# Mutating a minibinder against a tick salivary lipocalin

The target is a putative salivary lipocalin from Ornithodoros turicata.

Target sequence: MIQLATFLTACLLLGAVHGNAGTKKKTGCNEGNTVSQVLAALQKETYYLTRTTNTTREPCYFLSAQGLNEECVSGTPVTYGYKEGKKWFNVTEGVTEEKDEKSKKEHRFPSGLRGPLSGKKVSVQGDNCFVLRLQDEIELWVTKAFVDTSTCCKSTFDKITKNQTSQTTYEPDFC

Starting binder: MKKRDKRTRASLEMAMDEDGIDATITVRRKDENGEFITIARFPFEVVTEAEAYARYDEVLKEYLQ

Predicted complex (target, then binder):
């Protein structure tokens, strides 16, 4: 039983957004993306961890901020979760951004979070994917429609991890 | 506008199955050594996620202003 769709609290609004950009999409991935851009993507759609170099990660990991209102005092509320057996476990926590000219922390999530974002740098971002990195821990996140699709993020992940062990963490029939 | 308290964080954990939701709200605060220490914990049971988030919002307003 997955309950990611609707939240009815003072910090949560039902946002029915039909985005009609009308702009021509650019090819490939961007390398200069910020934490704010990843958070905005999470507010629009749920992302699933499909590949990681962390071989102890549970299956069916997801990230979402859909239906979550940024007016909360704790920062941008983000939910992560995973499946263990037939049970779903999720955690919602506020993610604050820190901008520091010296450290350029706007490209790196704060440390001390409970979830998979903790301390991670945004390596690349495409329209339906992003890659996070903390030292040797590299993560490929994609939207559900793209879990089996070749993306610029997957190409980047494969290049970066060419000489590392990695695992697949998403199975459509199980997740 | 008041500044957010960077030393205090809250999280909502949920374990969900067909019978319901076991939830826990945890409030942590950064100590002098930079480590987050739990200062409050609120376990509860609810039927819907919306109920859990409503309680989470109340805790956020109380502890993190």
């Amino acid at each position: 039983m997955i309950q990611l769709a609707t939240f009815l609290t003072a910090c949560l609004l039902l946002g029915a957004v039909h985005g009609n950009a009308g702009t021509k999409k650019k090819t490939g991935c961007n390398e200069g993306n910020t934490v704010s851009q990843v958070l905005a993507a999470l507010q629009k759609e749920t992302y699933y961890l499909t590949r990681t170099t962390n071989t102890t990660r549970e299956p069916c990991y997801f990230l979402s901020a859909q239906g979550l209102n940024e007016e909360c005092v704790s920062g941008t509320p983000v939910t992560y979760g995973y499946k263990e057996g037939k049970k779903w476990f999720n955690v919602t926590e506020g993610v604050t951004e820190e901008k520091d000219e010296k450290s350029k922390k706007e490209h790196r999530f704060p440390s001390g979070l409970r979830g998979p974002l903790s301390g991670k740098k945004v390596s690349v971002q495409g329209d339906n994917c992003f890659v996070l990195r903390l030292q040797d821990e590299i993560e490929l996140w994609v939207t559900k429609a793209f879990v089996d699709t070749s993306t610029c993020c997957k190409s980047t992940f494969d290049k970066i991890t060419k000489n590392q062990t990695s695992q697949t963490t998403y199975e459509p029939d199980f997740c | 506008m008041k500044k957010r308290d960077k030393r205090t964080r809250a999280s909502l954990e949920m374990a969900m199955d067909e019978d319901g939701i076991d939830a826990t709200i945890t409030v942590r605060r950064k100590d002098e050594n930079g480590e987050f220490i739990t200062i409050a914990r609120f376990p509860f049971e609810v039927v819907t996620e919306a109920e859990a988030y409503a309680r989470y919002d109340e805790v956020l307003k109380e502890y993190l202003q």

All structures and binding effects described here are computed, not measured.

Mutant 1. The starting binder is the first template, the design to beat. The mutation is Y to K at position 53, a helix residue that packs against target T9 and T92 and hydrogen bonds to T92. Predicted affinity falls. No reliable pose emerges, but lysine may be a poor substitute for the ring's packing surface.

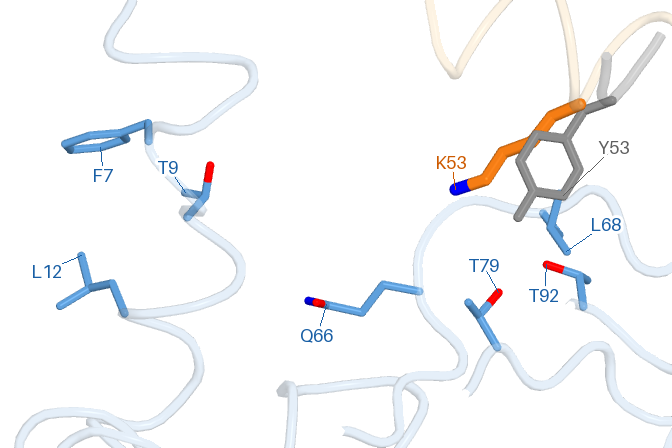
Y to K at position 53 near target T9 and T92, with the old side chain gray, the new one orange and target residues blue. The close-ups each come from a single predicted structure, whose polar contacts are dashed; only those that persist from model to model count as bonds in the text.

Mutant 2. The mutations are M to G at position 14, D to V at 17, E to I at 18 and A to F at 50. Binder M14 pairs backbones with target N90, D17 forms a salt bridge with target K87, E18 has no steady partner, and A50 grazes target L8 and T9. The result is a large predicted loss. The pose is uncertain; glycine may loosen the first strand, though no mutation is isolated.

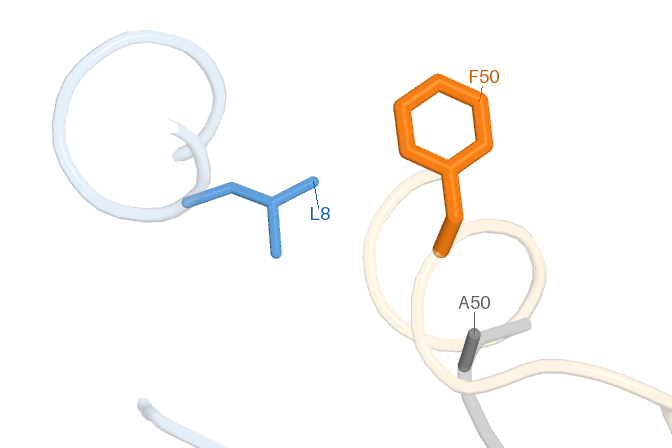
A to F at position 50 beside target L8.

Mutant 3. This combines R to Y at position 4, L to F at 12, E to D at 49 and Y to F at 56. Binder R4 hydrogen bonds to target V73, L12 and Y56 bond to target T92, and E49 makes only glancing contacts. The set is expected to reduce affinity sharply. No dependable complex results, perhaps partly because two hydrogen-bonding side chains are replaced.

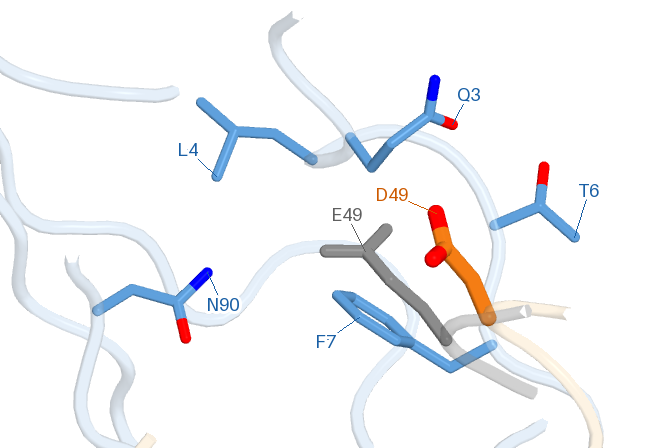
E to D at position 49, overlaid on the template's pose near target L4, F7 and N90.

Mutant 4. Y to R at position 53 replaces the ring lying against target T9 and T92. It is computed to be unfavorable. The binder's placement is again unresolved, and a long, positive side chain seems ill suited here.

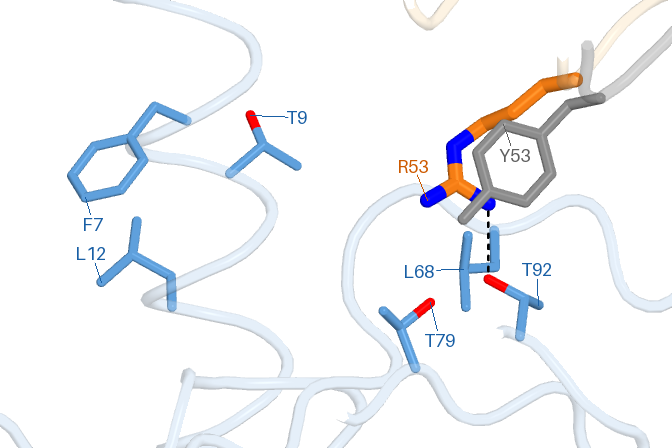
Y to R at position 53 near target T9, L68 and T92.

Mutant 5. M to Q at position 14 alters the strand residue that pairs with and rests against target N90. Predicted affinity rises, and this becomes the template. The backbone bond persists while the packing drops away. The contacts do not explain the gain, though an amide may suit the neighboring asparagine.

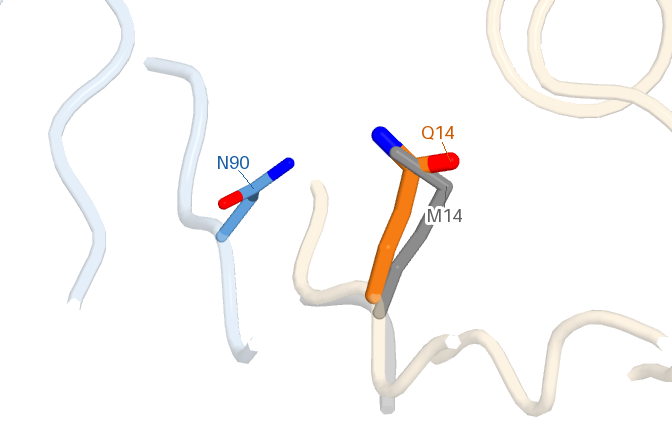
M to Q at position 14 beside target N90.

Mutant 6. The mutations are D to N at position 17, K to E at 30, T to I at 38 and D to T at 57. Binder loop residue D17 bridges to target K87, helix residue D57 lies near target E71, and the other two lack steady contacts. A large predicted gain follows, and all four enter the template. Binder N17 hydrogen bonds to target K87, T57 brushes target C11, and Y53 trades packing against target T92 for a bond to the target's N69 backbone. Relief of charge repulsion at position 57 is a plausible cause, but is not tested alone.

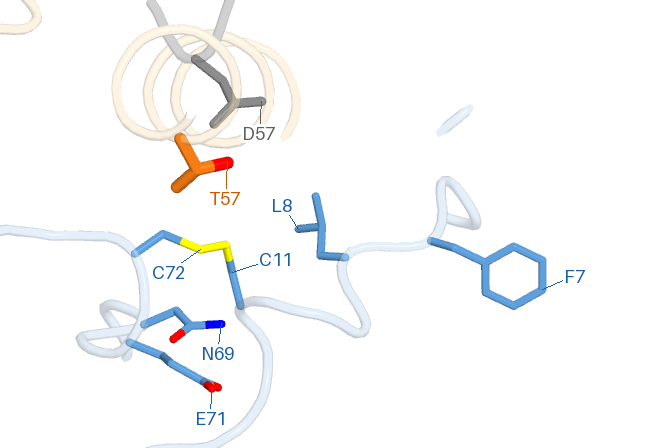
D to T at position 57 near target C11, N69 and E71.

Mutant 7. Next come L to K at position 12, E to Q at 13, R to M at 28 and A to R at 50. Binder L12 pairs with target T92, E13 and R28 both engage target R114, and A50 grazes target L4. Predicted affinity falls steeply. No trustworthy pose remains; removing the charge that pairs with target R114 may contribute.

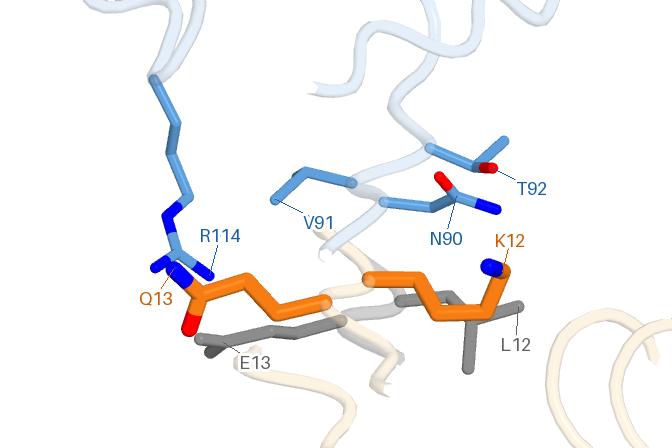
L to K at position 12 and E to Q at 13, overlaid on the template's pose near target T92 and R114.

Mutant 8. This carries Q to V at position 14, M to Y at 16, T to Q at 26 and Y to N at 56. Binder Q14 and M16 pair with target N90 and W88, while T26 skims target R114 and Y56 skims target T92 to G94. The combination is predicted to impair binding severely. The pose is unresolved, possibly because the new strand side chains fit poorly.

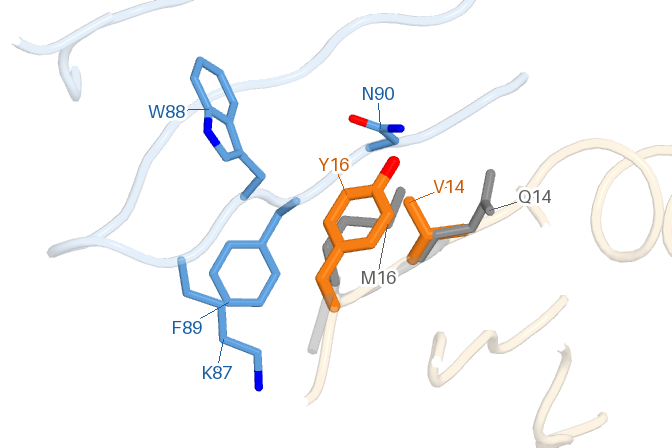
Q to V at position 14 and M to Y at 16, overlaid on the template's pose near target W88 and N90.

Mutant 9. Q to H at position 14 puts a ring where glutamine meets target N90. The predicted loss is large. Contact with N90 survives, but the binder shifts, M16 loses its hold on target W88, and Y53 loses its bond to target N69. The stiffer side chain may disturb the strand's alignment.

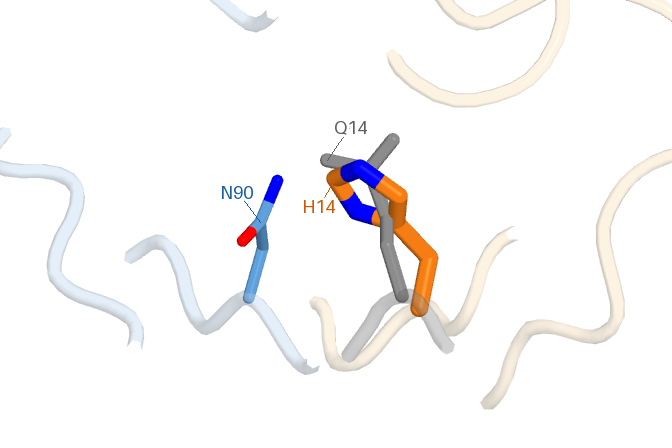
Q to H at position 14 beside target N90.

Mutant 10. Q to Y at position 14 sets a bigger ring at the same contact with target N90. This is computed to be strongly unfavorable. The local contacts hold, yet binder S11 loses its bond to target R114, M16 stops packing against target W88, and Y53 moves from target N69 back to T92. Accommodating a ring here appears to cost contacts elsewhere.

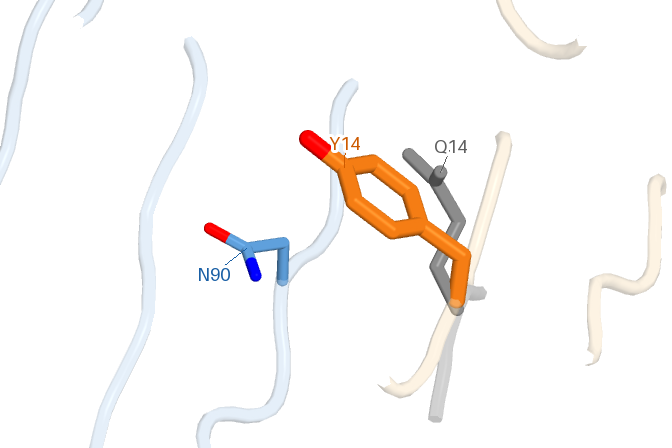
Q to Y at position 14 beside target N90.

Mutant 11. The mutations are R to Y at position 9, R to F at 28, Y to N at 53 and Y to F at 56. Binder R28 and Y53 bond to the target backbone at G112 and N69, and Y53 also rests on target L68; binder R9 and Y56 touch only lightly. Expected affinity drops sharply. No pose is convincing, perhaps because two separate anchors change together.

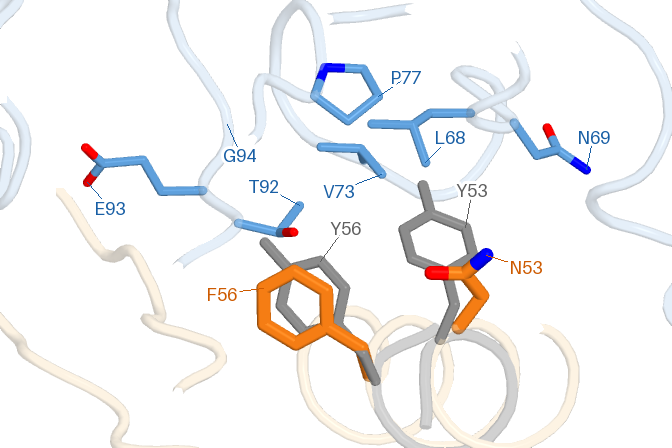
Y to N at position 53 and Y to F at 56, overlaid on the template's pose near target L68, N69 and T92.

Mutant 12. Here R to Y at position 9 joins M to K at 16, L to K at 60 and K to A at 61. Binder R9 brushes target S111 to L113, M16 lies against target W88, and L60 and K61 meet target C72. A large loss is predicted. The complex is poorly defined; placing charges at two hydrophobic contacts is a likely cost.

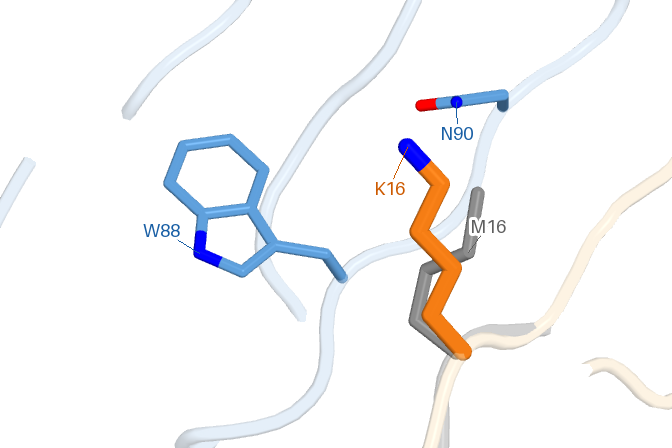
M to K at position 16, overlaid on the template's pose near target W88 and N90.

Mutant 13. Y to T at position 53 shortens the residue that reaches target L68 and N69. It is expected to reduce affinity greatly. Threonine makes no lasting contact, and binder S11 and R28 lose their bonds to target R114 and G112. Tyrosine's reach and ring probably help seat the whole binder.

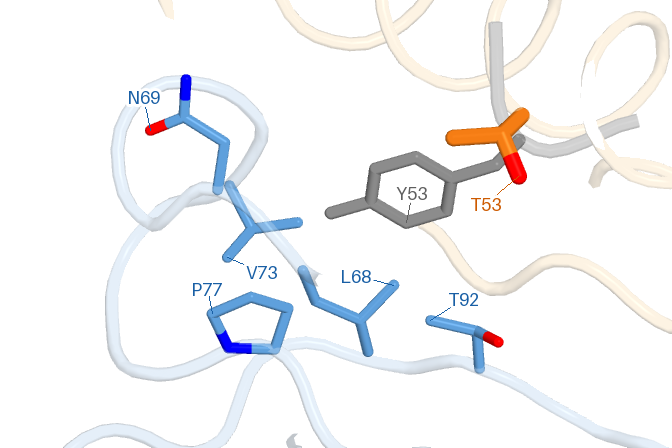
Y to T at position 53 near target L68 and N69.

Mutant 14. R to F at position 9 changes a strand residue that skims the target loop from S111 to L113. Predicted affinity falls. Phenylalanine just reaches target G112, and the hydrogen bonds from binder S11 and R28 disappear. Arginine may support this polar network despite its slight direct contact.

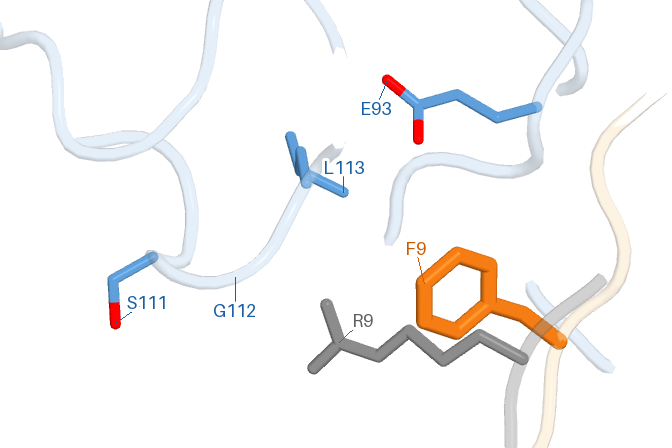
R to F at position 9 near target S111, G112 and L113.

Mutant 15. This combines Q to Y at position 14, E to Q at 49, L to M at 60 and K to F at 61. Binder Q14 and E49 bond to target N90, while L60 and K61 rest on target C72. The set is computed to be highly unfavorable. Binder M60 meets target V73 and S74, and F61 meets target L4 and F7, but Q49 disengages and M16 no longer packs against target W88. Tyrosine at 14, already costly alone, could account for the loss.

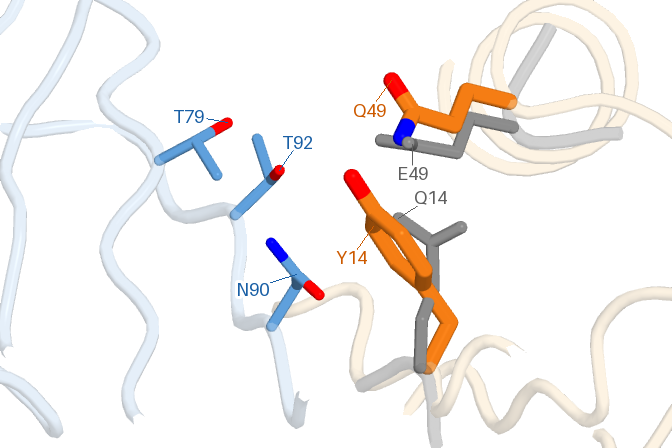
Q to Y at position 14 and E to Q at 49 near target N90 and T92.

Mutant 16. The mutations are E to P at positions 13 and 51, Y to F at 53 and L to F at 60. Binder E13 bridges to target R114, E51 has no steady partner, Y53 bonds to target N69, and L60 covers target C72 and V73. Predicted affinity plunges. No reliable pose is found, and the prolines probably distort both strand and helix.

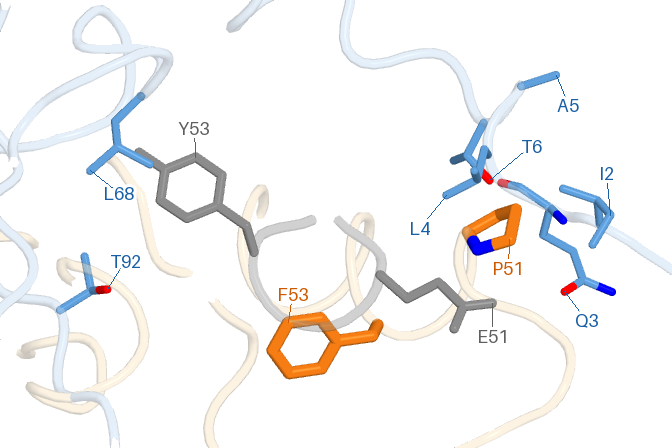
E to P at position 51 and Y to F at 53, overlaid on the template's pose near target L4 and L68.

Mutant 17. This carries A to E at position 10, L to A at 12, R to K at 28 and F to R at 36. Binder A10 grazes target T92 to G94, L12 pairs with target T92, and R28 and F36 contact target G112. These are predicted to impair binding greatly. With the placement uncertain, a weakened grip on that target loop is only one possibility.

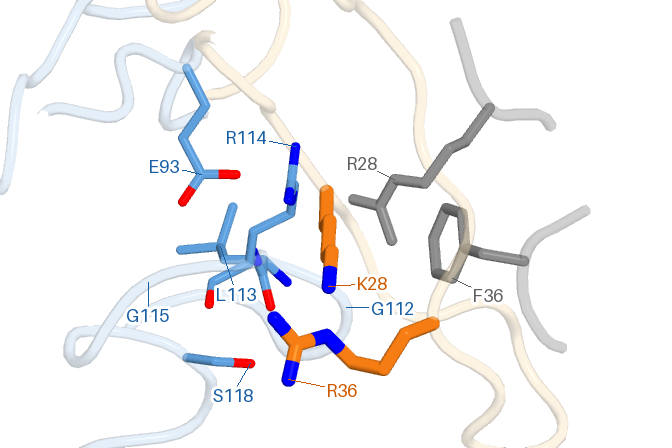
R to K at position 28 and F to R at 36, overlaid on the template's pose near target G112 and R114.

Mutant 18. E to L at position 13 comes with R to I at 28, F to H at 36 and K to I at 61. Binder E13 and R28 engage target R114, F36 lies against target G112, and K61 against target C72. The outcome is a large predicted loss. The pose is undetermined; aliphatic side chains at 13 and 28 cannot supply the former salt bridge and hydrogen bond, which may matter.

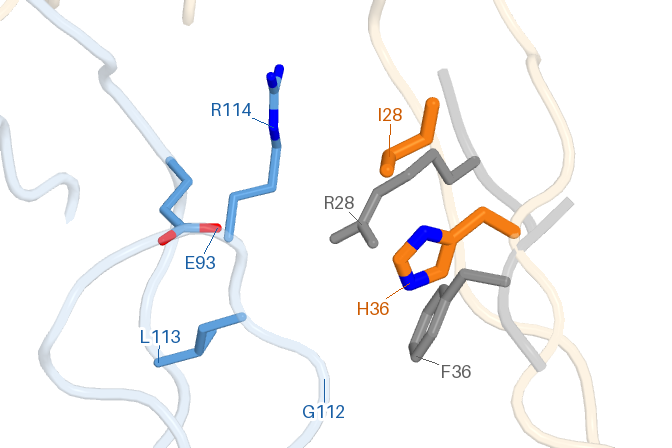
R to I at position 28 and F to H at 36, overlaid on the template's pose near target G112 and R114.

Mutant 19. Q to L at position 14 makes the neighbor of target N90 nonpolar. It is expected to reduce affinity. Leucine keeps the local contacts and binder Y56 gains packing against target T92, but Y53 loses its bond to target N69. Since methionine also trails glutamine, a flexible amide seems to suit this site.

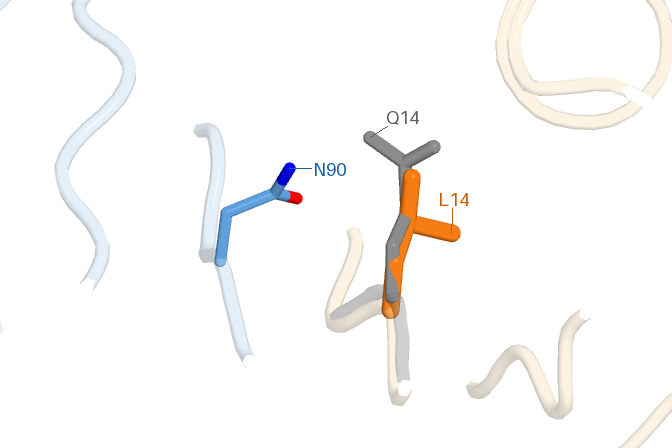
Q to L at position 14 beside target N90.

The best design is mutant 6, a large predicted gain over the start. It carries M to Q at position 14, D to N at 17, K to E at 30, T to I at 38 and D to T at 57.

Final binder: MKKRDKRTRASLEQAMNEDGIDATITVRREDENGEFIIIARFPFEVVTEAEAYARYTEVLKEYLQ

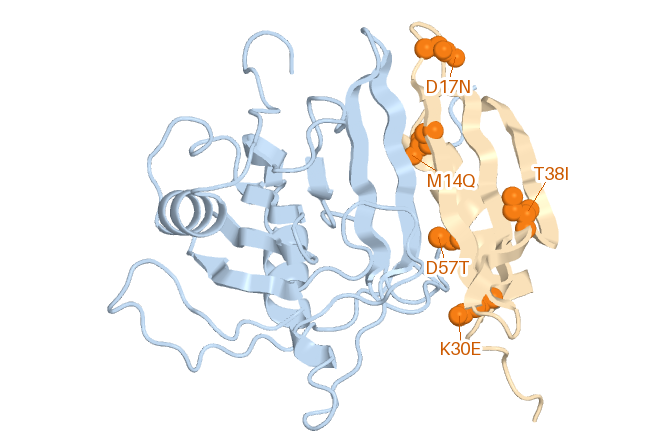
The final complex, with the target pale blue, the binder pale orange and side chains that differ from the start as orange spheres.

The predictions favor a binder whose positions 12, 14 and 16 pair backbones with target T92, N90 and W88. Single mutations give the firmest guidance: glutamine at 14 over rings or nonpolar chains, tyrosine at 53 over lysine, arginine or threonine, and arginine at 9 over phenylalanine.

Less directly, the modelled contacts and combined mutations favor binder S11, E13, R28 and F36 against the target loop at G112 and R114, and binder E49 bonding to target N90. They also favor hydrophobic side chains at 16 and 60, facing target W88 and C72/V73, and neutral polar ones at 17 and 57, near target K87 and E71. They argue against an acid at 57, charges at the hydrophobic contacts, and glycine or proline in the pairing strand.